# A nanobody interface on a C-type lysozyme inhibitor domain

The binder covered a patch of strands and loops on a C-type lysozyme inhibitor domain-containing protein from Alteromonadales. The strands presented aliphatic side chains and lysines, while the loops carried glutamates and several small residues.

Target sequence: MKVYLALIAILLSLTACSDLKTSTAYQCDDESVKLNIINNSEAELIFNNKVHVLNHEKSASGNKYISEEVLFWGKGKEAMLIIAGKKRQCTKV

Starting nanobody (VHH) sequence: QLQLVESGGGLVQAGGSMRLSCAASRNIADRKVGWHRQAPGKQRELVAKIFILVTKYADSVKGRFTISRDNTKNTVYLQMNSLKVEDTAVYYCAATDPSGKWGYWGQGTQVTVSS

A model of the two together, with the target as the first chain:
């Protein structure tokens, strides 16, 4: 009985990981940042141990992700991060 | 320091329109800016906010009020249409500080809607 419960728990944890499409690490000034693309319309930005849910916005250039408080705008290996009135230059790690 | 100055308030008939302006002493293009209001005897409430081009509104003003910004003038606007007596309040402009809180406030401008 305990072995079956442990196997079920392992299987459940494996399915949770399949929801991420891409995960990319950036260095933004002196800060480490991660962008997790969830689907065609949503991403998660991880910054200072906080998760920010961002929406994909149409852009003529690059990939723009924005919320009520955060802008992340990537193109190639470069990106711009705006949060709390501060703009940071980011580069893929 | 960042200073905010509201203008455009006054007396207006119910059903009328009014536009408020919030002029900033420094560049606010990268800051979240919000309009708040306080009616007599009531708590201050957020009316509308804008970050870059993302806007949000209180339910009581949706469809009637529009927040916008002109970054070349460091100015944020609140266009208020179909005004009601319950919109009577002192309207404040606020911007976020580096911690992400509403840390910068204007002095307020009175809006009075008469029936």

Residues are numbered sequentially along each chain, not by an antibody scheme. All structures and effects on binding described here were computed, so they are plausible estimates and not measurements.

In the starting design, CDR2 residues Phe51, Ile52 and Val54 together covered the target's Ile66 to Leu71 stretch, with Phe51 also reaching target Ile82. Binder Lys49 and Lys56 formed salt bridges with target Glu68. In CDR1, Lys32 paired with target Glu69, and Asp30 lay against target Ile82 and Gly85. Each mutant was made from, and compared with, the best design up to that point, called the parent.

## CDR1 and CDR2 along the acidic loop

For the mutant carrying Arg31 to Ile and Lys32 to Arg in CDR1, with Val54 to Ile in CDR2, predicted association with the target was strongly disfavored relative to the parent. Arg31 had grazed target Gly85, Lys32 had paired with Glu69, and Val54 had rested on Ile66, Ser67 and Glu68. The mutant could not be placed reliably on the target, and no single substitution could be blamed.

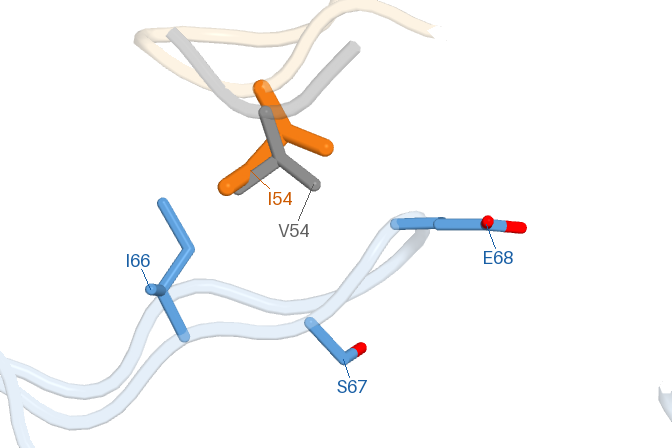
Binder Val54 to Ile beside target Ile66, Ser67 and Glu68, with the old side chain gray, the new one orange and target residues blue. The close-ups each come from a single predicted structure, whose polar contacts are dashed; the text goes by what most predictions agree on, which may be fewer bonds.

Predicted binding after Lys56 to His, in CDR2, was on par with that of the parent. The lysine had packed against target Glu68 and formed a salt bridge with it, whereas histidine only brushed it. That bridge appeared dispensable, perhaps because binder Lys49 also paired with Glu68. The parent kept Lys56.

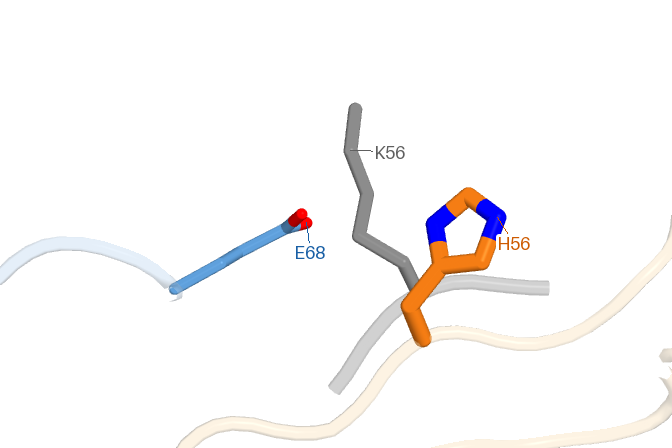
Binder Lys56 to His beside target Glu68.

Versus the parent, the Val54 to Ala mutant was predicted to bind worse. Valine had covered target Ile66, Ser67 and Glu68, and no dependable arrangement emerged with alanine. Trimming the branched side chain probably removed useful packing, and Val54 stayed.

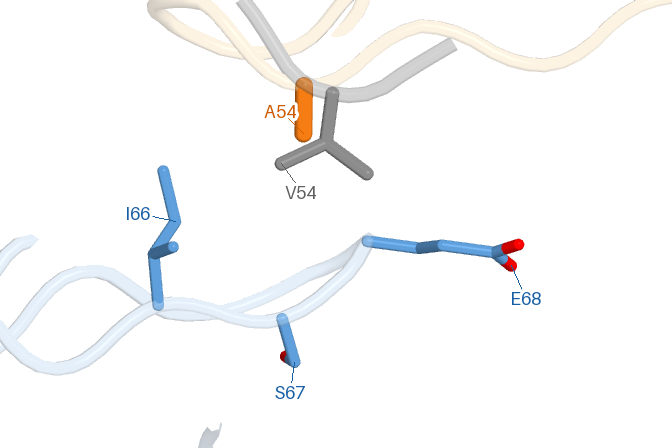
Binder Val54 to Ala with target Ile66, Ser67 and Glu68.

For the binder carrying Lys32 to Pro, computed association was favored over the parent. The salt bridge with target Glu69 gave way to packing against the same residue. Nearby, binder Asp30 gained a backbone-to-backbone hydrogen bond with target Gly85 and packed against Lys87, and binder Arg31 settled onto Gly85, although binder Lys56 stopped packing against Glu68. Proline restricts the backbone, so it may have held CDR1 in a shape worth more than the lost charge pair. This mutant became the parent.

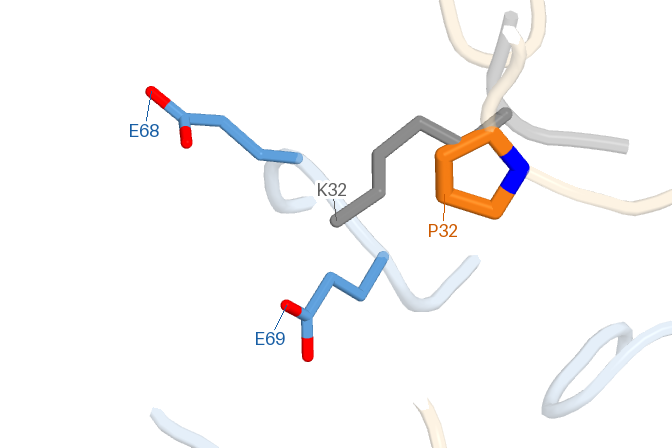
Binder Lys32 to Pro with target Glu68 and Glu69.

## CDR3 and CDR1 around target Glu69 and Gly85

Modelled binding after Thr96 to Arg, in CDR3, was better than that of the parent. Threonine had made no lasting contact, but the longer, positive arginine formed a salt bridge with target Glu69, which plausibly contributed to the gain. Binder Lys49 also paired with Glu69, Ile52 reached target Leu71, and Lys56 packed against Glu68 again, while Asp30 lost its packing on target Lys87. Arg96 was carried forward.

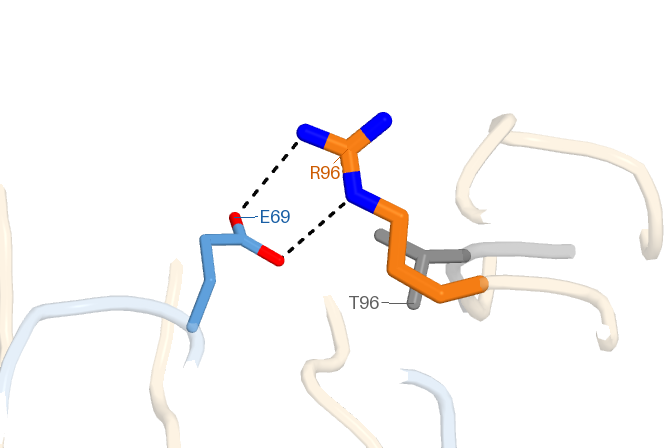
Binder Thr96 to Arg beside target Glu69.

Versus the parent, the CDR1 mutant Asp30 to Tyr was expected to bind about equally well. Aspartate had packed against target Ile82 and Gly85, with a backbone hydrogen bond to Gly85 and a salt bridge to Lys87. Tyrosine lay against the same residues without either polar interaction, so added packing may have offset the losses. The parent was unchanged.

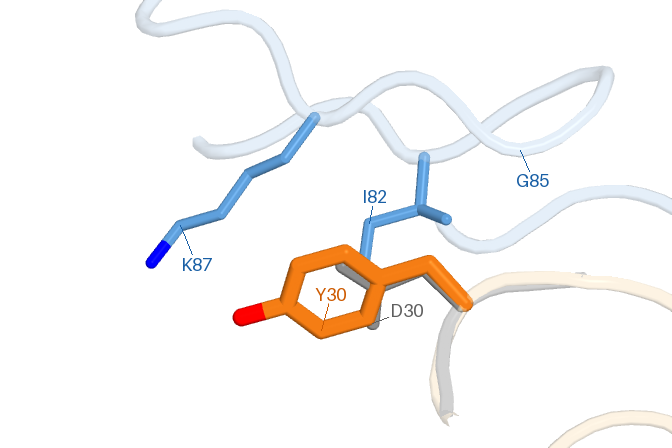
Binder Asp30 to Tyr with target Ile82, Gly85 and Lys87.

For the mutant combining Pro32 to Asn, Phe51 to Met and Pro98 to Met, one in each CDR, predicted association was heavily disfavored relative to the parent. Pro32 had leaned on target Glu69, Phe51 had spanned Glu68 to Leu71 and Ile82, and Pro98 had only skimmed Ala84. No trustworthy complex was obtained. Losing the central aromatic ring or the CDR1 proline could have been responsible, but their effects were not separated.

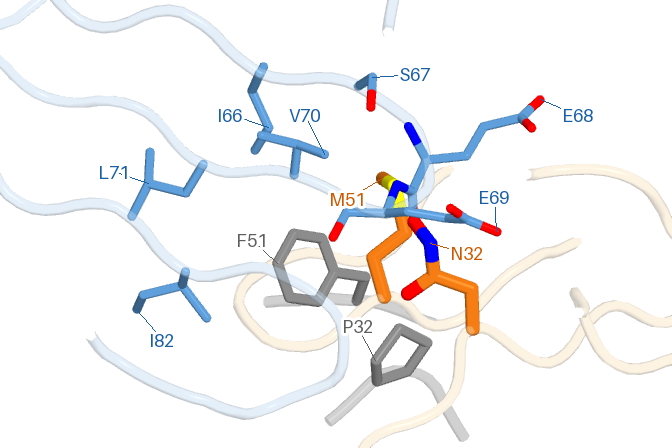
Binder Phe51 to Met and Pro32 to Asn with target Ile66 through Leu71 and Ile82.

Computed binding after Arg31 to Glu was far worse than that of the parent. Arginine had rested on target Gly85, whereas glutamate found no stable contact, and binder Asp30 lost its backbone hydrogen bond to Gly85. A new negative charge directly beside Asp30, on a binder facing several glutamates, may have unsettled CDR1.

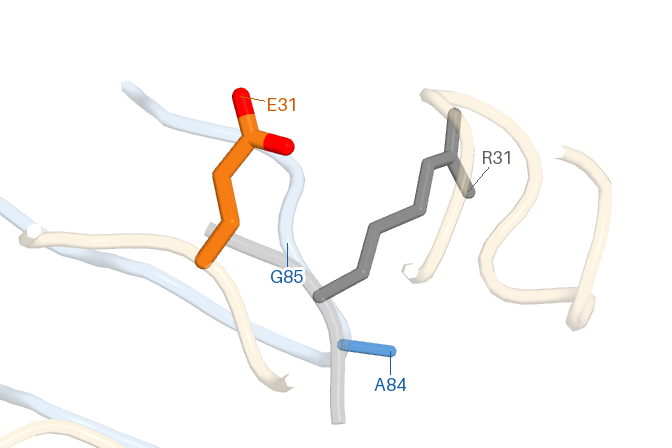
Binder Arg31 to Glu with target Ala84 and Gly85.

Versus the parent, the Pro32 to Arg mutant was predicted to bind much worse. Proline had packed against target Glu69, and the mutant had no well-defined placement. Although arginine could in principle pair with that glutamate, the result suggested that compactness or loop shape mattered more here than complementary charge.

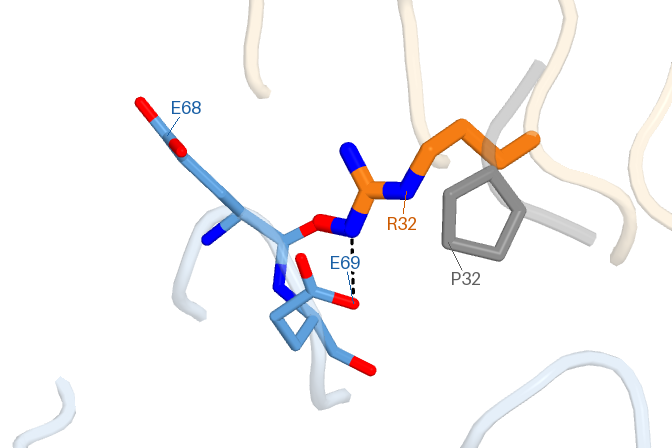
Binder Pro32 to Arg with target Glu68 and Glu69.

For the binder carrying Arg96 to Lys, modelled association was disfavored relative to the parent. Both side chains formed a salt bridge with target Glu69, but with lysine, binder Ile52 no longer packed against target Leu71. Positive charge alone therefore seemed insufficient, and the flat guanidinium group may have seated the binder better.

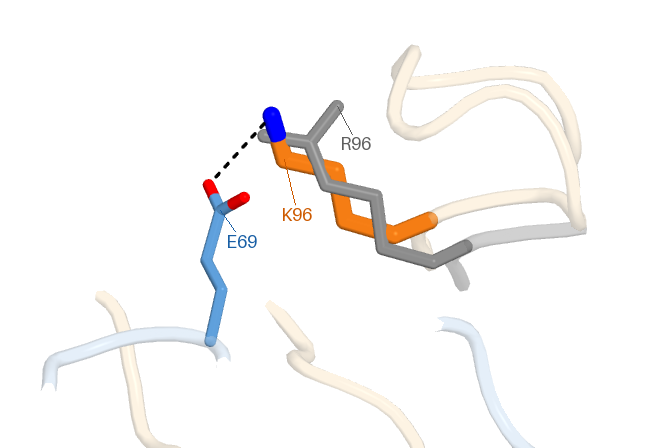
Binder Arg96 to Lys beside target Glu69.

Predicted binding after Asp97 to Tyr, in CDR3, was worse than that of the parent. Either residue made only glancing contact with target Ala84, so the contacts did not explain the difference. Asp97 was retained.

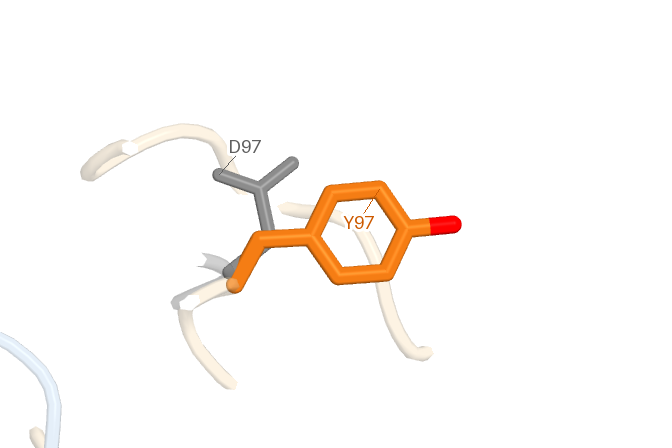
Binder Asp97 to Tyr, with no target residue close enough to be drawn.

## The target's strands and their flanking loops

Versus the parent, the mutant combining Asp30 to Tyr in CDR1, Leu53 to Asp in CDR2 and Arg96 to His in CDR3 was predicted to bind far better. Tyr30 gave up the salt bridge with target Lys87 but packed against Ile82, Gly85 and Lys87, keeping the backbone hydrogen bond to Gly85. Where Leu53 had made no lasting contact, Asp53 formed a salt bridge with target Lys64, despite lying near the like-charged target Glu57. His96 packed against Glu69 in place of the arginine's salt bridge.

The new charge pair was an attractive explanation, since Tyr30 alone had made little difference, but neither Asp53 nor His96 was tested singly. All three substitutions passed into the new parent.

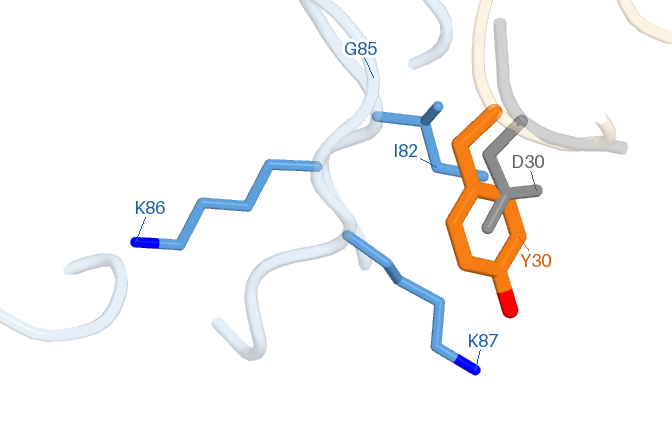
Binder Asp30 to Tyr with target Ile82, Gly85, Lys86 and Lys87.

For the binder carrying Arg31 to Thr, computed association was on par with the parent. Threonine only grazed target Gly85, where arginine had packed, and binder Tyr30 lost its backbone hydrogen bond to that glycine. Because this loss was tolerated, the earlier penalty for Glu31 more likely arose from its charge, though the two parents differed. Arg31 remained.

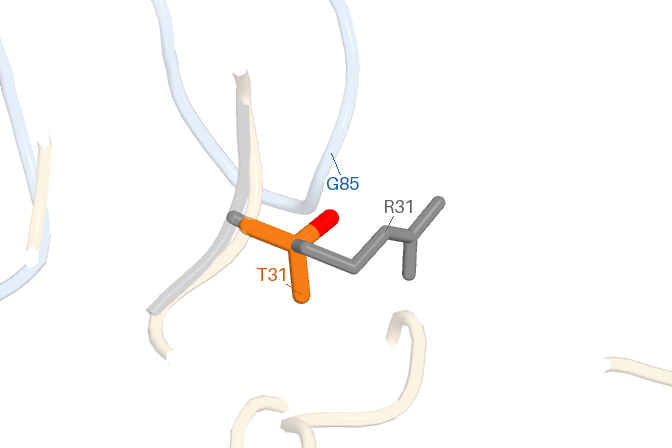
Binder Arg31 to Thr beside target Gly85.

Modelled binding after Phe51 to Leu, Ile52 to Tyr and Lys56 to Tyr, all in CDR2, was far worse than that of the parent. Phe51 had covered target Ile66, Glu68 to Leu71 and Ile82, Ile52 had sat on Ile66 and Leu71, and Lys56 had paired with Glu68. The mutant's position on the target was uncertain. Disrupted hydrophobic packing was a likely cause, but it could not be assigned to one substitution.

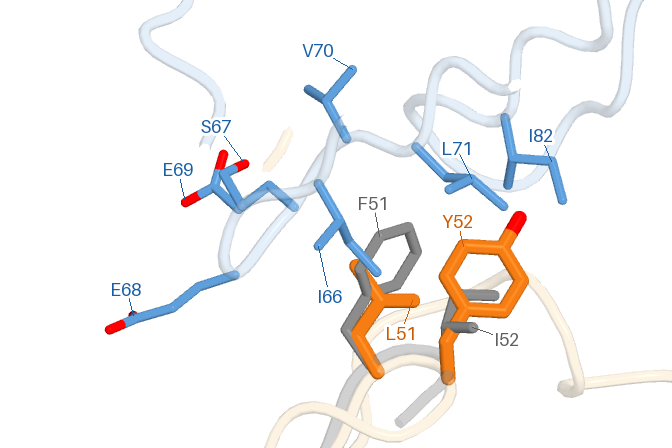
Binder Phe51 to Leu and Ile52 to Tyr, laid onto the parent's pose, with target Ile66 through Leu71 and Ile82.

Versus the parent, the mutant with Ile52 to Tyr alone was expected to bind worse. Tyrosine kept the contacts with target Ile66 and Leu71 and added Ile82, so lost contact was not the explanation. A bulky ring with a polar hydroxyl may have suited this aliphatic patch less well. The drop was smaller than in the preceding mutant, suggesting that Leu51, Tyr56 or both had added to the cost.

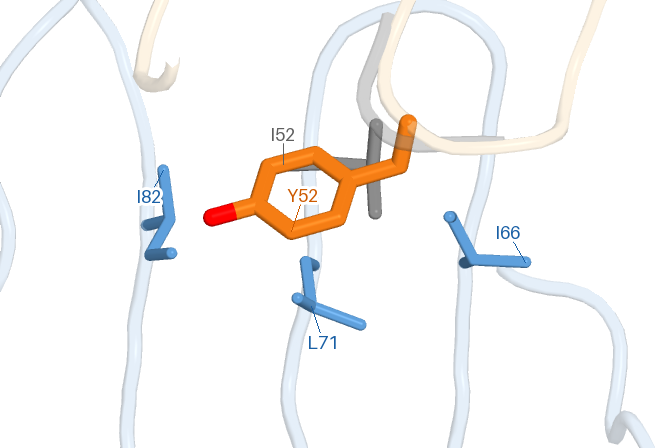
Binder Ile52 to Tyr with target Ile66, Leu71 and Ile82.

## The CDR1 side of the interface

For the binder carrying Tyr30 to Leu, predicted association was disfavored relative to the parent. Leucine preserved the packing on target Ile82 and Gly85 and the backbone hydrogen bond, but no longer lay against Lys87. Binder Ile52 also lost target Leu71. The shorter side chain apparently covered less of this edge than the ring had.

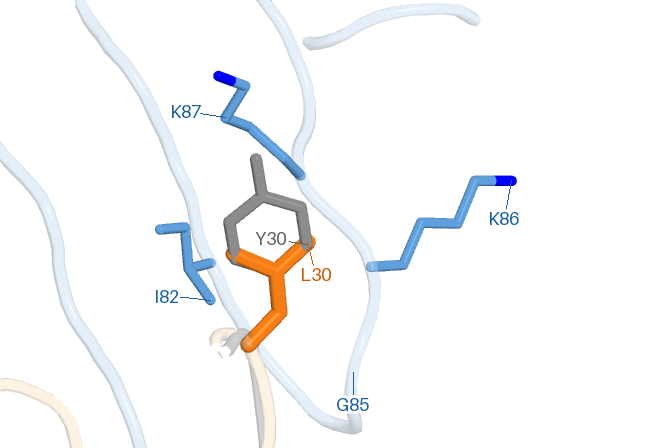
Binder Tyr30 to Leu with target Ile82, Gly85, Lys86 and Lys87.

Computed binding after Pro32 to Thr in CDR1, with Asp97 to Gly and Pro98 to Glu in CDR3, was worse than that of the parent. Thr32 merely brushed target Glu68 and Glu69, where proline had packed against Glu69. Binder position 97 still lacked a stable contact, and position 98 still skimmed target Ala84. Binder Arg31 and His96 lost their packing on Gly85 and Glu69, respectively. Removing two prolines and adding a glycine may have loosened both loops.

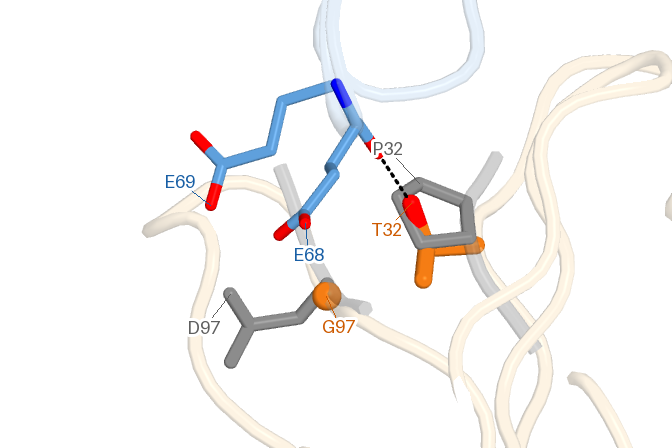
Binder Pro32 to Thr and Asp97 to Gly with target Glu68 and Glu69.

Versus the parent, the Tyr30 to Glu mutant was predicted to bind worse. Glutamate kept the packing on target Ile82, Gly85 and Lys87 and the backbone hydrogen bond, so the contacts offered no clear reason. No salt bridge with Lys87 appeared, and an unpaired charge beside Ile82 may have been costly.

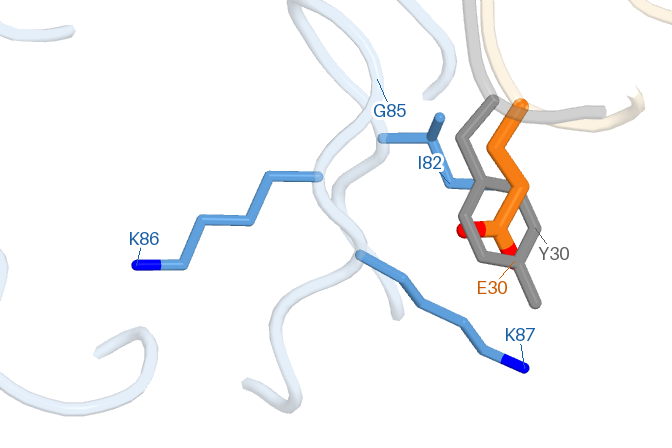
Binder Tyr30 to Glu with target Ile82, Gly85, Lys86 and Lys87.

## The whole interface

The best design overall differed from the start by Asp30 to Tyr, Lys32 to Pro, Leu53 to Asp and Thr96 to His. It was predicted to bind far better than the starting nanobody, and its interface was modelled with confidence.

Final sequence: QLQLVESGGGLVQAGGSMRLSCAASRNIAYRPVGWHRQAPGKQRELVAKIFIDVTKYADSVKGRFTISRDNTKNTVYLQMNSLKVEDTAVYYCAAHDPSGKWGYWGQGTQVTVSS

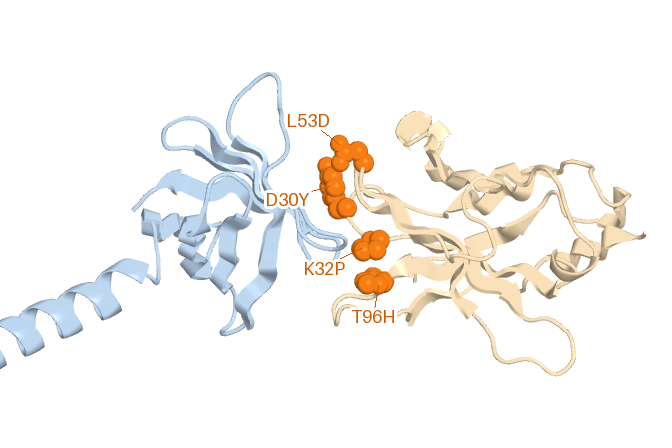
The final complex, with the target pale blue, the binder pale orange and the side chains that differ from the start as orange spheres.

The predictions favored a hydrophobic CDR2 center over target Ile66, Leu71 and Ile82, made of aromatic Phe51 and the branched aliphatic Ile52 and Val54, although Phe51 was never changed alone. Around it, the best design matched the target's charges, with Asp53 facing Lys64 and with Lys49 and the more dispensable Lys56 facing Glu68. Against target Glu69, they favored proline at binder position 32 and a flat, nitrogen-bearing side chain at 96, either arginine or, in combination with Tyr30 and Asp53, histidine. Over target Ile82, Gly85 and Lys87, tyrosine at binder position 30 was preferred to leucine or glutamate, and had tied with aspartate in an earlier parent.

The predictions argued against glutamate at binder position 31, arginine at 32, tyrosine at 52 or 97, alanine at 54 and lysine at 96. On this surface, they tended to reward side-chain fit and, by inference, loop shape, while an extra contact or an opposite charge was not always enough.